A proline set within a helix marks this site, its ring exposed beside two leucines. The target is NADH dehydrogenase subunit E from Rhodobacterales, or possibly one domain of it, and the binder is a 64-residue minibinder with two helices joined by a loop.

Target sequence: MKKIAFACAALGMTAACVMPPKDVTQQDLEQFDAAVASIGCDLVGESDYLPVELQTGLTREKLLEVASYKVSTDEAVSLENGGVRLVTGVCTPKEV

Starting binder: SNEEEEELEEEAEELLEILRYFAREFARYFAAGLAGTEEYRRLRRNFRRYYRRYEAVRRRLEQQ

The proline is the target's Pro51, flanked by Leu50 and Leu54. The binder's first helix lays Arg20, Ala23 and Phe26 over this patch, and Phe30 reaches the target's Ala37, Ser38 and Val90. On the second helix, Tyr40 and Arg44 hydrogen-bond to the target backbone, while Phe47, Tyr51 and Tyr54 pack around the target's Pro51 and Leu50.

Each step modifies the reference, meaning the best design so far, and is compared with it. All structures and effects come from computation, and none is measured in the laboratory.

## Step 1: Position 5

Changing the binder's Glu5 to Val leaves predicted binding unchanged. Neither side chain holds a contact with the target from this early part of the first helix, so the reference stays.

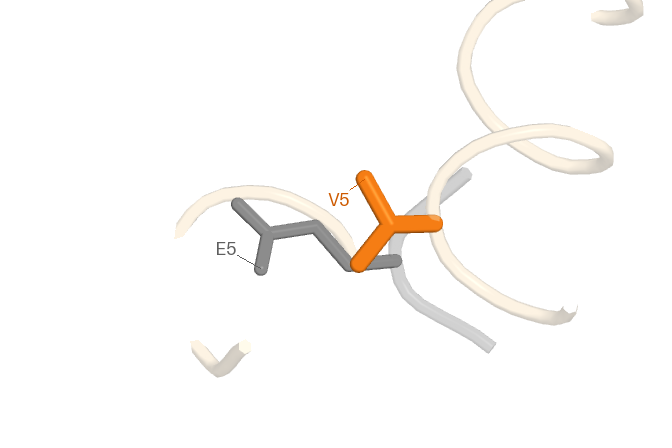
Glu5 to Val, with no target residue near enough to draw; close-ups show old side chains in gray, new ones in orange and target residues in blue. Only one of the repeated predictions is pictured each time, with dashes for its possible hydrogen bonds; some don't hold up in repeat predictions, and the text doesn't count them.

## Step 2: Position 30

With the binder's Phe30 changed to Lys, predicted affinity falls sharply. The phenyl ring packs against the target's Ala37, Ser38 and Val90, whereas the variant cannot be placed reliably. A flexible, charged chain probably suits this largely nonpolar patch poorly.

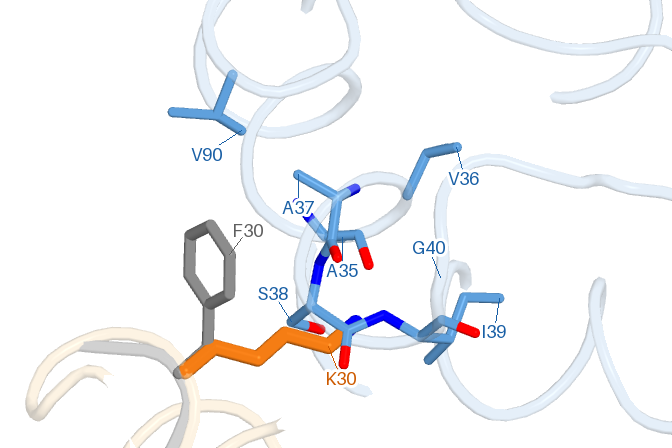
Phe30 to Lys, overlaid on the reference pose near the target's Ala37, Ser38 and Val90.

## Step 3: Position 16

Leu16 to Trp, in the binder's first helix, reduces predicted binding. Leucine only grazes the target's Leu50 and Leu54. The bulky indole may not fit there, though the variant's pose is too uncertain to show this.

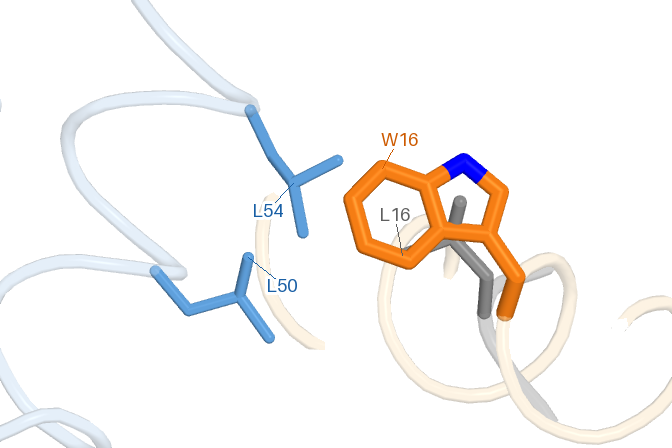
Leu16 to Trp beside the target's Leu50 and Leu54.

## Step 4: Position 44

The predicted effect of the binder's Arg44 to Tyr is strongly negative. Arginine lies against the target's Ile39 and hydrogen-bonds to its backbone, while tyrosine yields no dependable pose. A long, rigid ring may be unable to reproduce that arrangement.

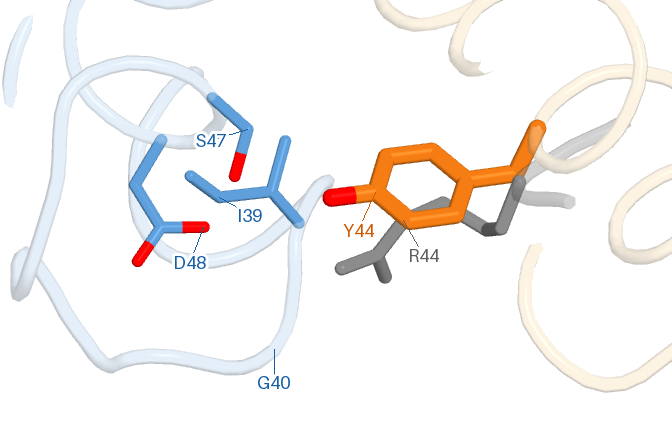
Arg44 to Tyr near the target's Ile39, Gly40 and Asp48.

## Step 5: Position 44

Changing the binder's Arg44 to His leaves predicted affinity about level. Histidine still packs on the target's Ile39, and its backbone hydrogen bond goes to Ser38 instead. The binder's Phe26 also gains contact with that isoleucine. Packing plus a well-placed hydrogen bond seems to matter more than arginine's charge. The reference keeps Arg44.

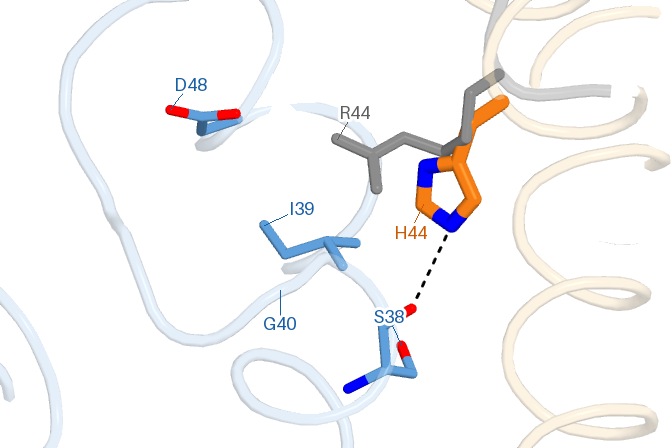
Arg44 to His beside the target's Ser38 and Ile39.

## Step 6: Position 47

Phe47 to Met, in the binder's second helix, greatly reduces predicted binding. Phenylalanine rests on the target's Pro51, and with methionine the binding pose becomes uncertain. Aromatic faces pair well with proline rings, so being hydrophobic may not be enough.

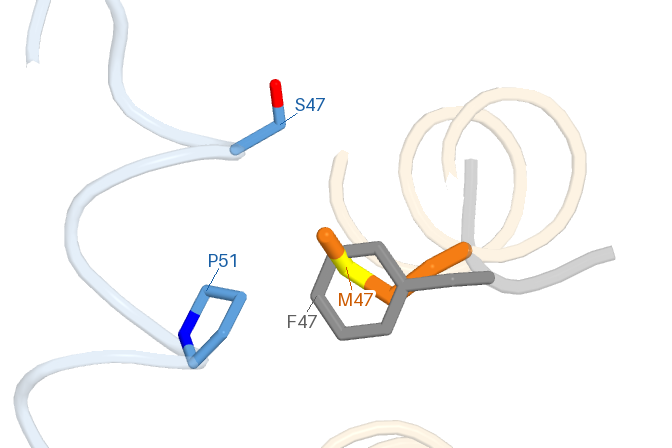
Phe47 to Met near the target's Ser47 and Pro51.

## Step 7: Position 30

Predicted affinity rises when the binder's Phe30 is changed to Pro. Proline merely brushes the target's Ala37, Ser38 and Val90, where phenylalanine packs. Elsewhere, the binder's Phe47 gains the target's Leu50, while its Tyr51 loses the target's Ser47 and its Tyr54 loses Leu50. These contacts do not readily explain the gain, although a compact residue may let the helices settle differently. Pro30 enters the reference.

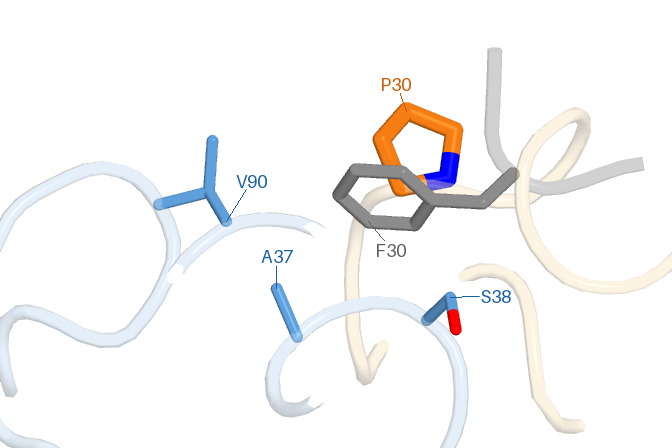
Phe30 to Pro facing the target's Ala37, Ser38 and Val90.

## Step 8: Position 23

The binder's Ala23 to His has a large negative effect on predicted binding. Alanine sits against the target's Pro51 and Leu54, close enough for its backbone to hydrogen-bond with Gln55. The variant has no reliable pose, plausibly because a ring pushes the helices apart.

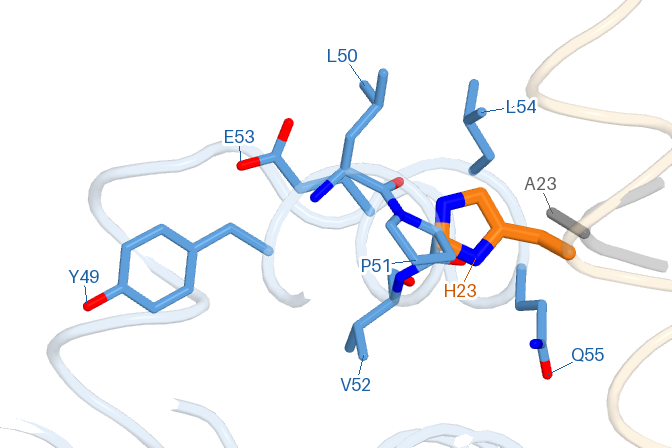
Ala23 to His, overlaid on the reference pose near the target's Pro51, Leu54 and Gln55.

## Step 9: Positions 19 and 47

Leu19 to Trp and Phe47 to Leu, made together in the binder, lower predicted affinity steeply. In the reference, Leu19 skims the target's Leu50 and Leu54, and Phe47 packs on its Leu50 and Pro51. The variant cannot be positioned with confidence. Crowding, loss of the phenyl ring or both could be responsible.

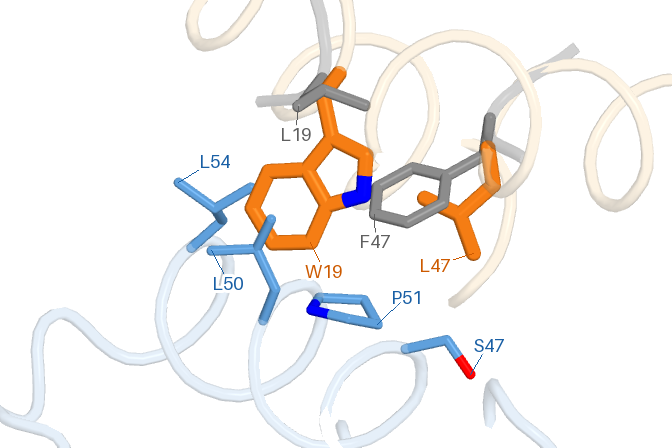
Leu19 to Trp and Phe47 to Leu, overlaid on the reference pose near the target's Leu50, Pro51 and Leu54.

## Step 10: Positions 16 and 30

Predicted binding is much reduced by the binder's Leu16 to Ile together with Pro30 to Arg. Leu16 packs on the target's Leu54 and Pro30 lies lightly against the Ala37 patch, but the variant's placement is unresolved. Arginine recalls the long, positive lysine of step 2, though isoleucine may share the blame.

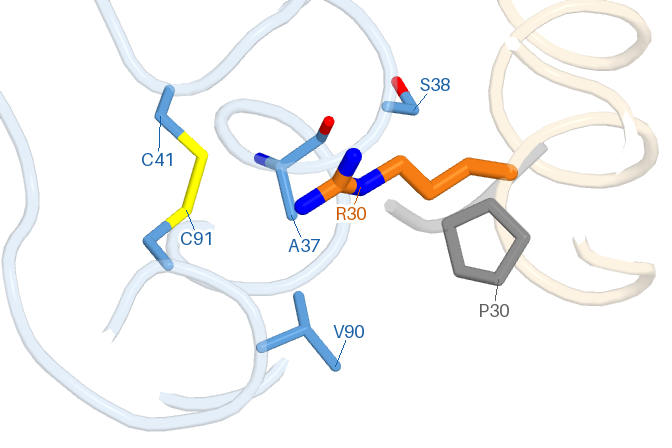
Pro30 to Arg, overlaid on the reference pose near the target's Ala37, Ser38 and Val90.

## Step 11: Position 51

Changing the binder's Tyr51 to Phe improves predicted binding. The ring keeps the target's Glu46 and Leu50 and adds Ser47. The binder's Tyr54 regains the target's Leu50 as Phe47 lets go of it. Removing the hydroxyl probably lets the ring sit more snugly, with no polar group to satisfy. Phe51 is carried forward.

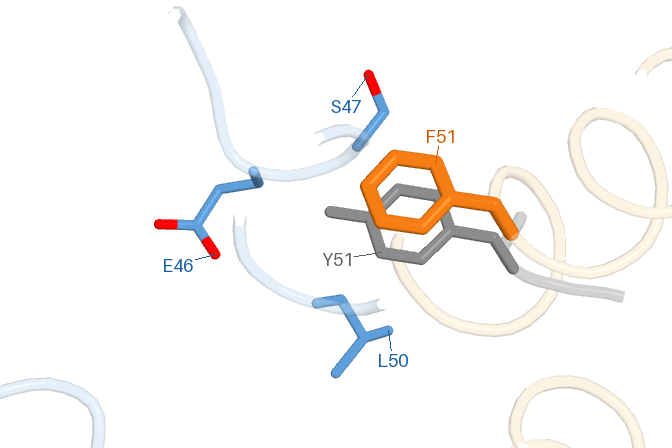
Tyr51 to Phe against the target's Glu46, Ser47 and Leu50.

## Step 12: Position 16

Predicted affinity falls with the binder's Leu16 to Tyr. Both residues pack on the target's Leu54. The binder's Arg44 gains a salt bridge with the target's Asp48 and its Phe47 reaches Ser47, but its Tyr54 loses the target's Leu50. As with tryptophan, a large ring may disturb the fit, and the new salt bridge does not make up for it.

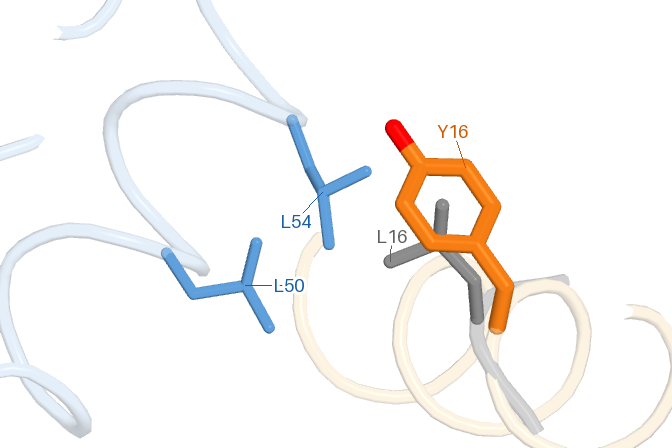
Leu16 to Tyr beside the target's Leu50 and Leu54.

## Step 13: Position 35

Ala35 to Leu, in the binder's loop, has a positive predicted effect. Alanine makes no lasting contact, whereas leucine just reaches the target's Ala37, Ser38 and Val90. The binder's Pro30 now packs properly on the target's Ala37 and Ser38, and its Phe47 gains Ser47. The added nonpolar bulk seems to help close this end of the interface. Leu35 joins the reference.

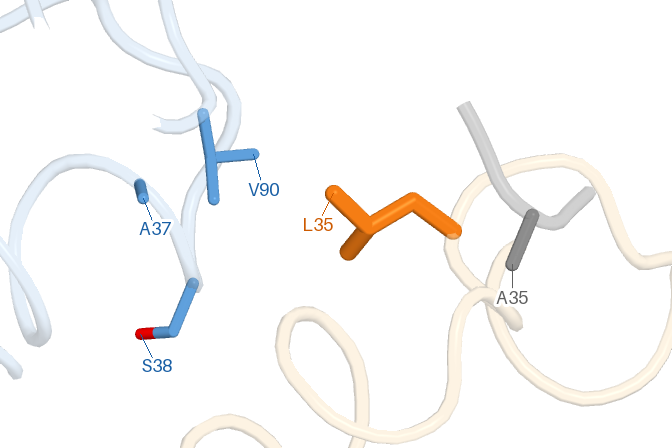
Ala35 to Leu near the target's Ala37, Ser38 and Val90.

## Step 14: Position 2

The binder's Asn2 to Gly makes no real difference to predicted affinity. Neither residue engages the target from this tip of the chain, and the reference keeps asparagine.

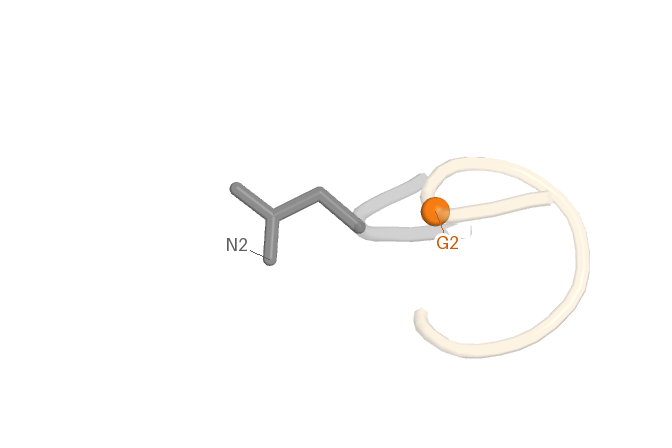
Asn2 to Gly, with no target residue close enough to show.

## Step 15: Position 47

When the binder's Phe47 is changed to Thr, predicted affinity drops heavily. The ring covers the target's Ser47 and Pro51, and threonine gives no trustworthy pose. It is probably too short and polar to fill that space. Every variant so far that lacks this ring has fared poorly.

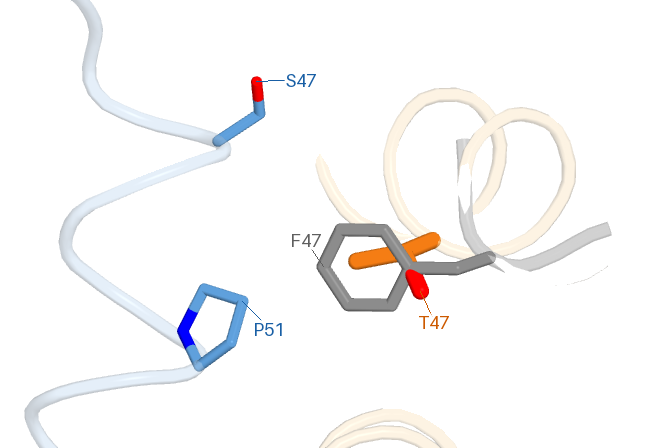
Phe47 to Thr near the target's Ser47 and Pro51.

## Step 16: Positions 30 and 48

The binder's Pro30 to His, combined with Arg48 to His, raises predicted affinity. His30 keeps proline's packing on the target's Ala37 and Ser38 and extends it to Ala34. His48 lightly touches the target's Ser47, where arginine has no stable contact. A modest, mostly neutral ring may suit the shallow alanine patch, but the credit cannot be divided between the changes. Both pass into the reference.

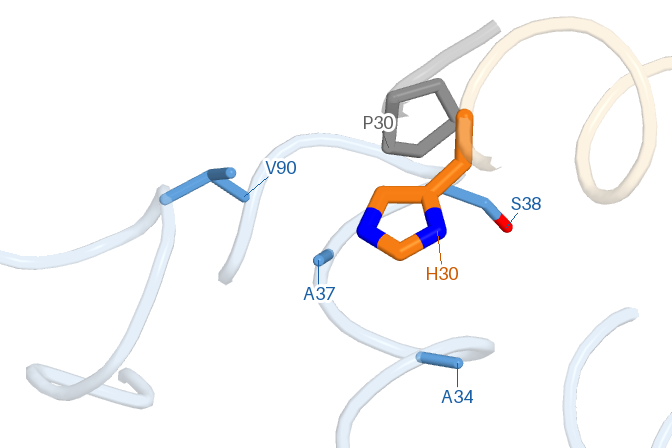
Pro30 to His near the target's Ala34, Ala37, Ser38 and Val90.

## Step 17: Position 20

Predicted binding is essentially unchanged by the binder's Arg20 to Asn. Both side chains lie against the target's Leu54, suggesting that this contact needs neither length nor charge. Arg20 remains.

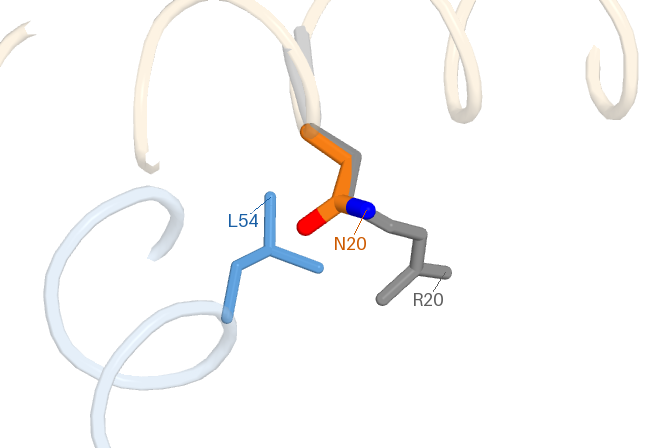
Arg20 to Asn beside the target's Leu54.

## Step 18: Position 26

Changing the binder's Phe26 to Asn has a strongly negative predicted effect. Phenylalanine spans the target's Ser38, Ile39 and Pro51. The variant binds in a different modelled pose, with asparagine packing on the target's Leu54 and hydrogen-bonding to the backbone of Glu53 and Leu54. Those bonds apparently cannot replace a ring that bridges the site's helices.

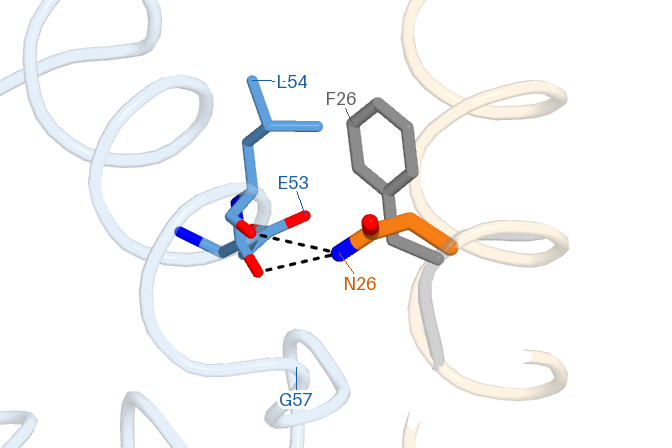
Phe26 to Asn, with the old binder overlaid on the new pose near the target's Glu53, Leu54 and Gly57.

## Step 19: Position 55

The binder's Glu55 to Asp is neutral for predicted binding. Glutamate only brushes the like-charged Glu46 of the target, and the shorter aspartate loses that contact. Any repulsion relieved appears minor, so the reference stands.

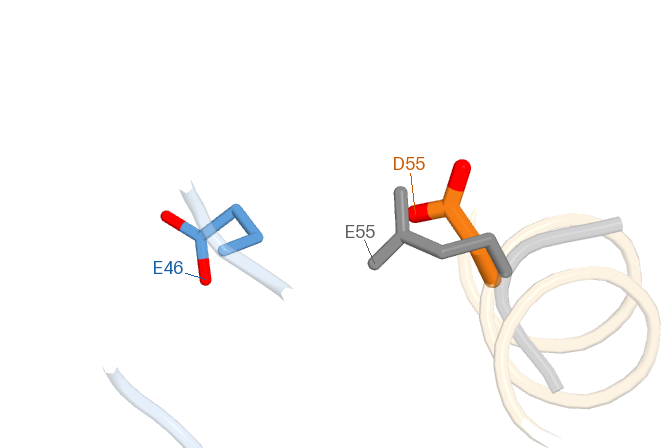
Glu55 to Asp near the target's Glu46.

## What the target wants

The best design is the reference from step 16. It carries Phe30 to His, Ala35 to Leu, Arg48 to His and Tyr51 to Phe, and its predicted binding is far better than at the start, with a confidently modelled interface.

Final binder: SNEEEEELEEEAEELLEILRYFAREFARYHAAGLLGTEEYRRLRRNFHRYFRRYEAVRRRLEQQ

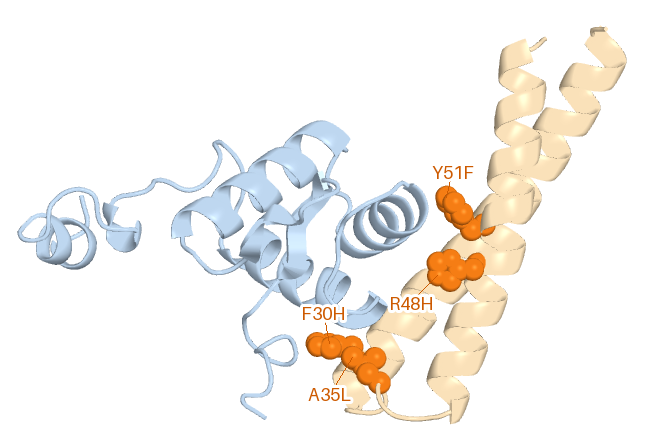
The final complex, with the target in pale blue, the binder in pale orange and the side chains that differ from the start as orange spheres.

The predictions favor a close, nonpolar enclosure of the target's Pro51, built from the binder's Phe26, Phe47 and small Ala23. Beside it, they prefer phenylalanine to tyrosine at binder position 51, and leucine to large aromatics at 16, over the target's Leu50 and Leu54.

Toward the target's Ala34, Ala37 and Ser38, they favor a compact ring at binder position 30, either proline or histidine (the latter tested only alongside His48), supported by leucine at 35. Binder position 44 accepts arginine or histidine, each packing on the target's Ile39 and hydrogen-bonding to nearby backbone. The binder's Tyr40 and Tyr54 also contact the target but remain untested, while positions 2, 5, 20 and 55 tolerate the changes tried.

The predictions argue against bulk at binder position 23, loss of the rings at 26 or 47, tyrosine at 44, and lysine or probably arginine at 30.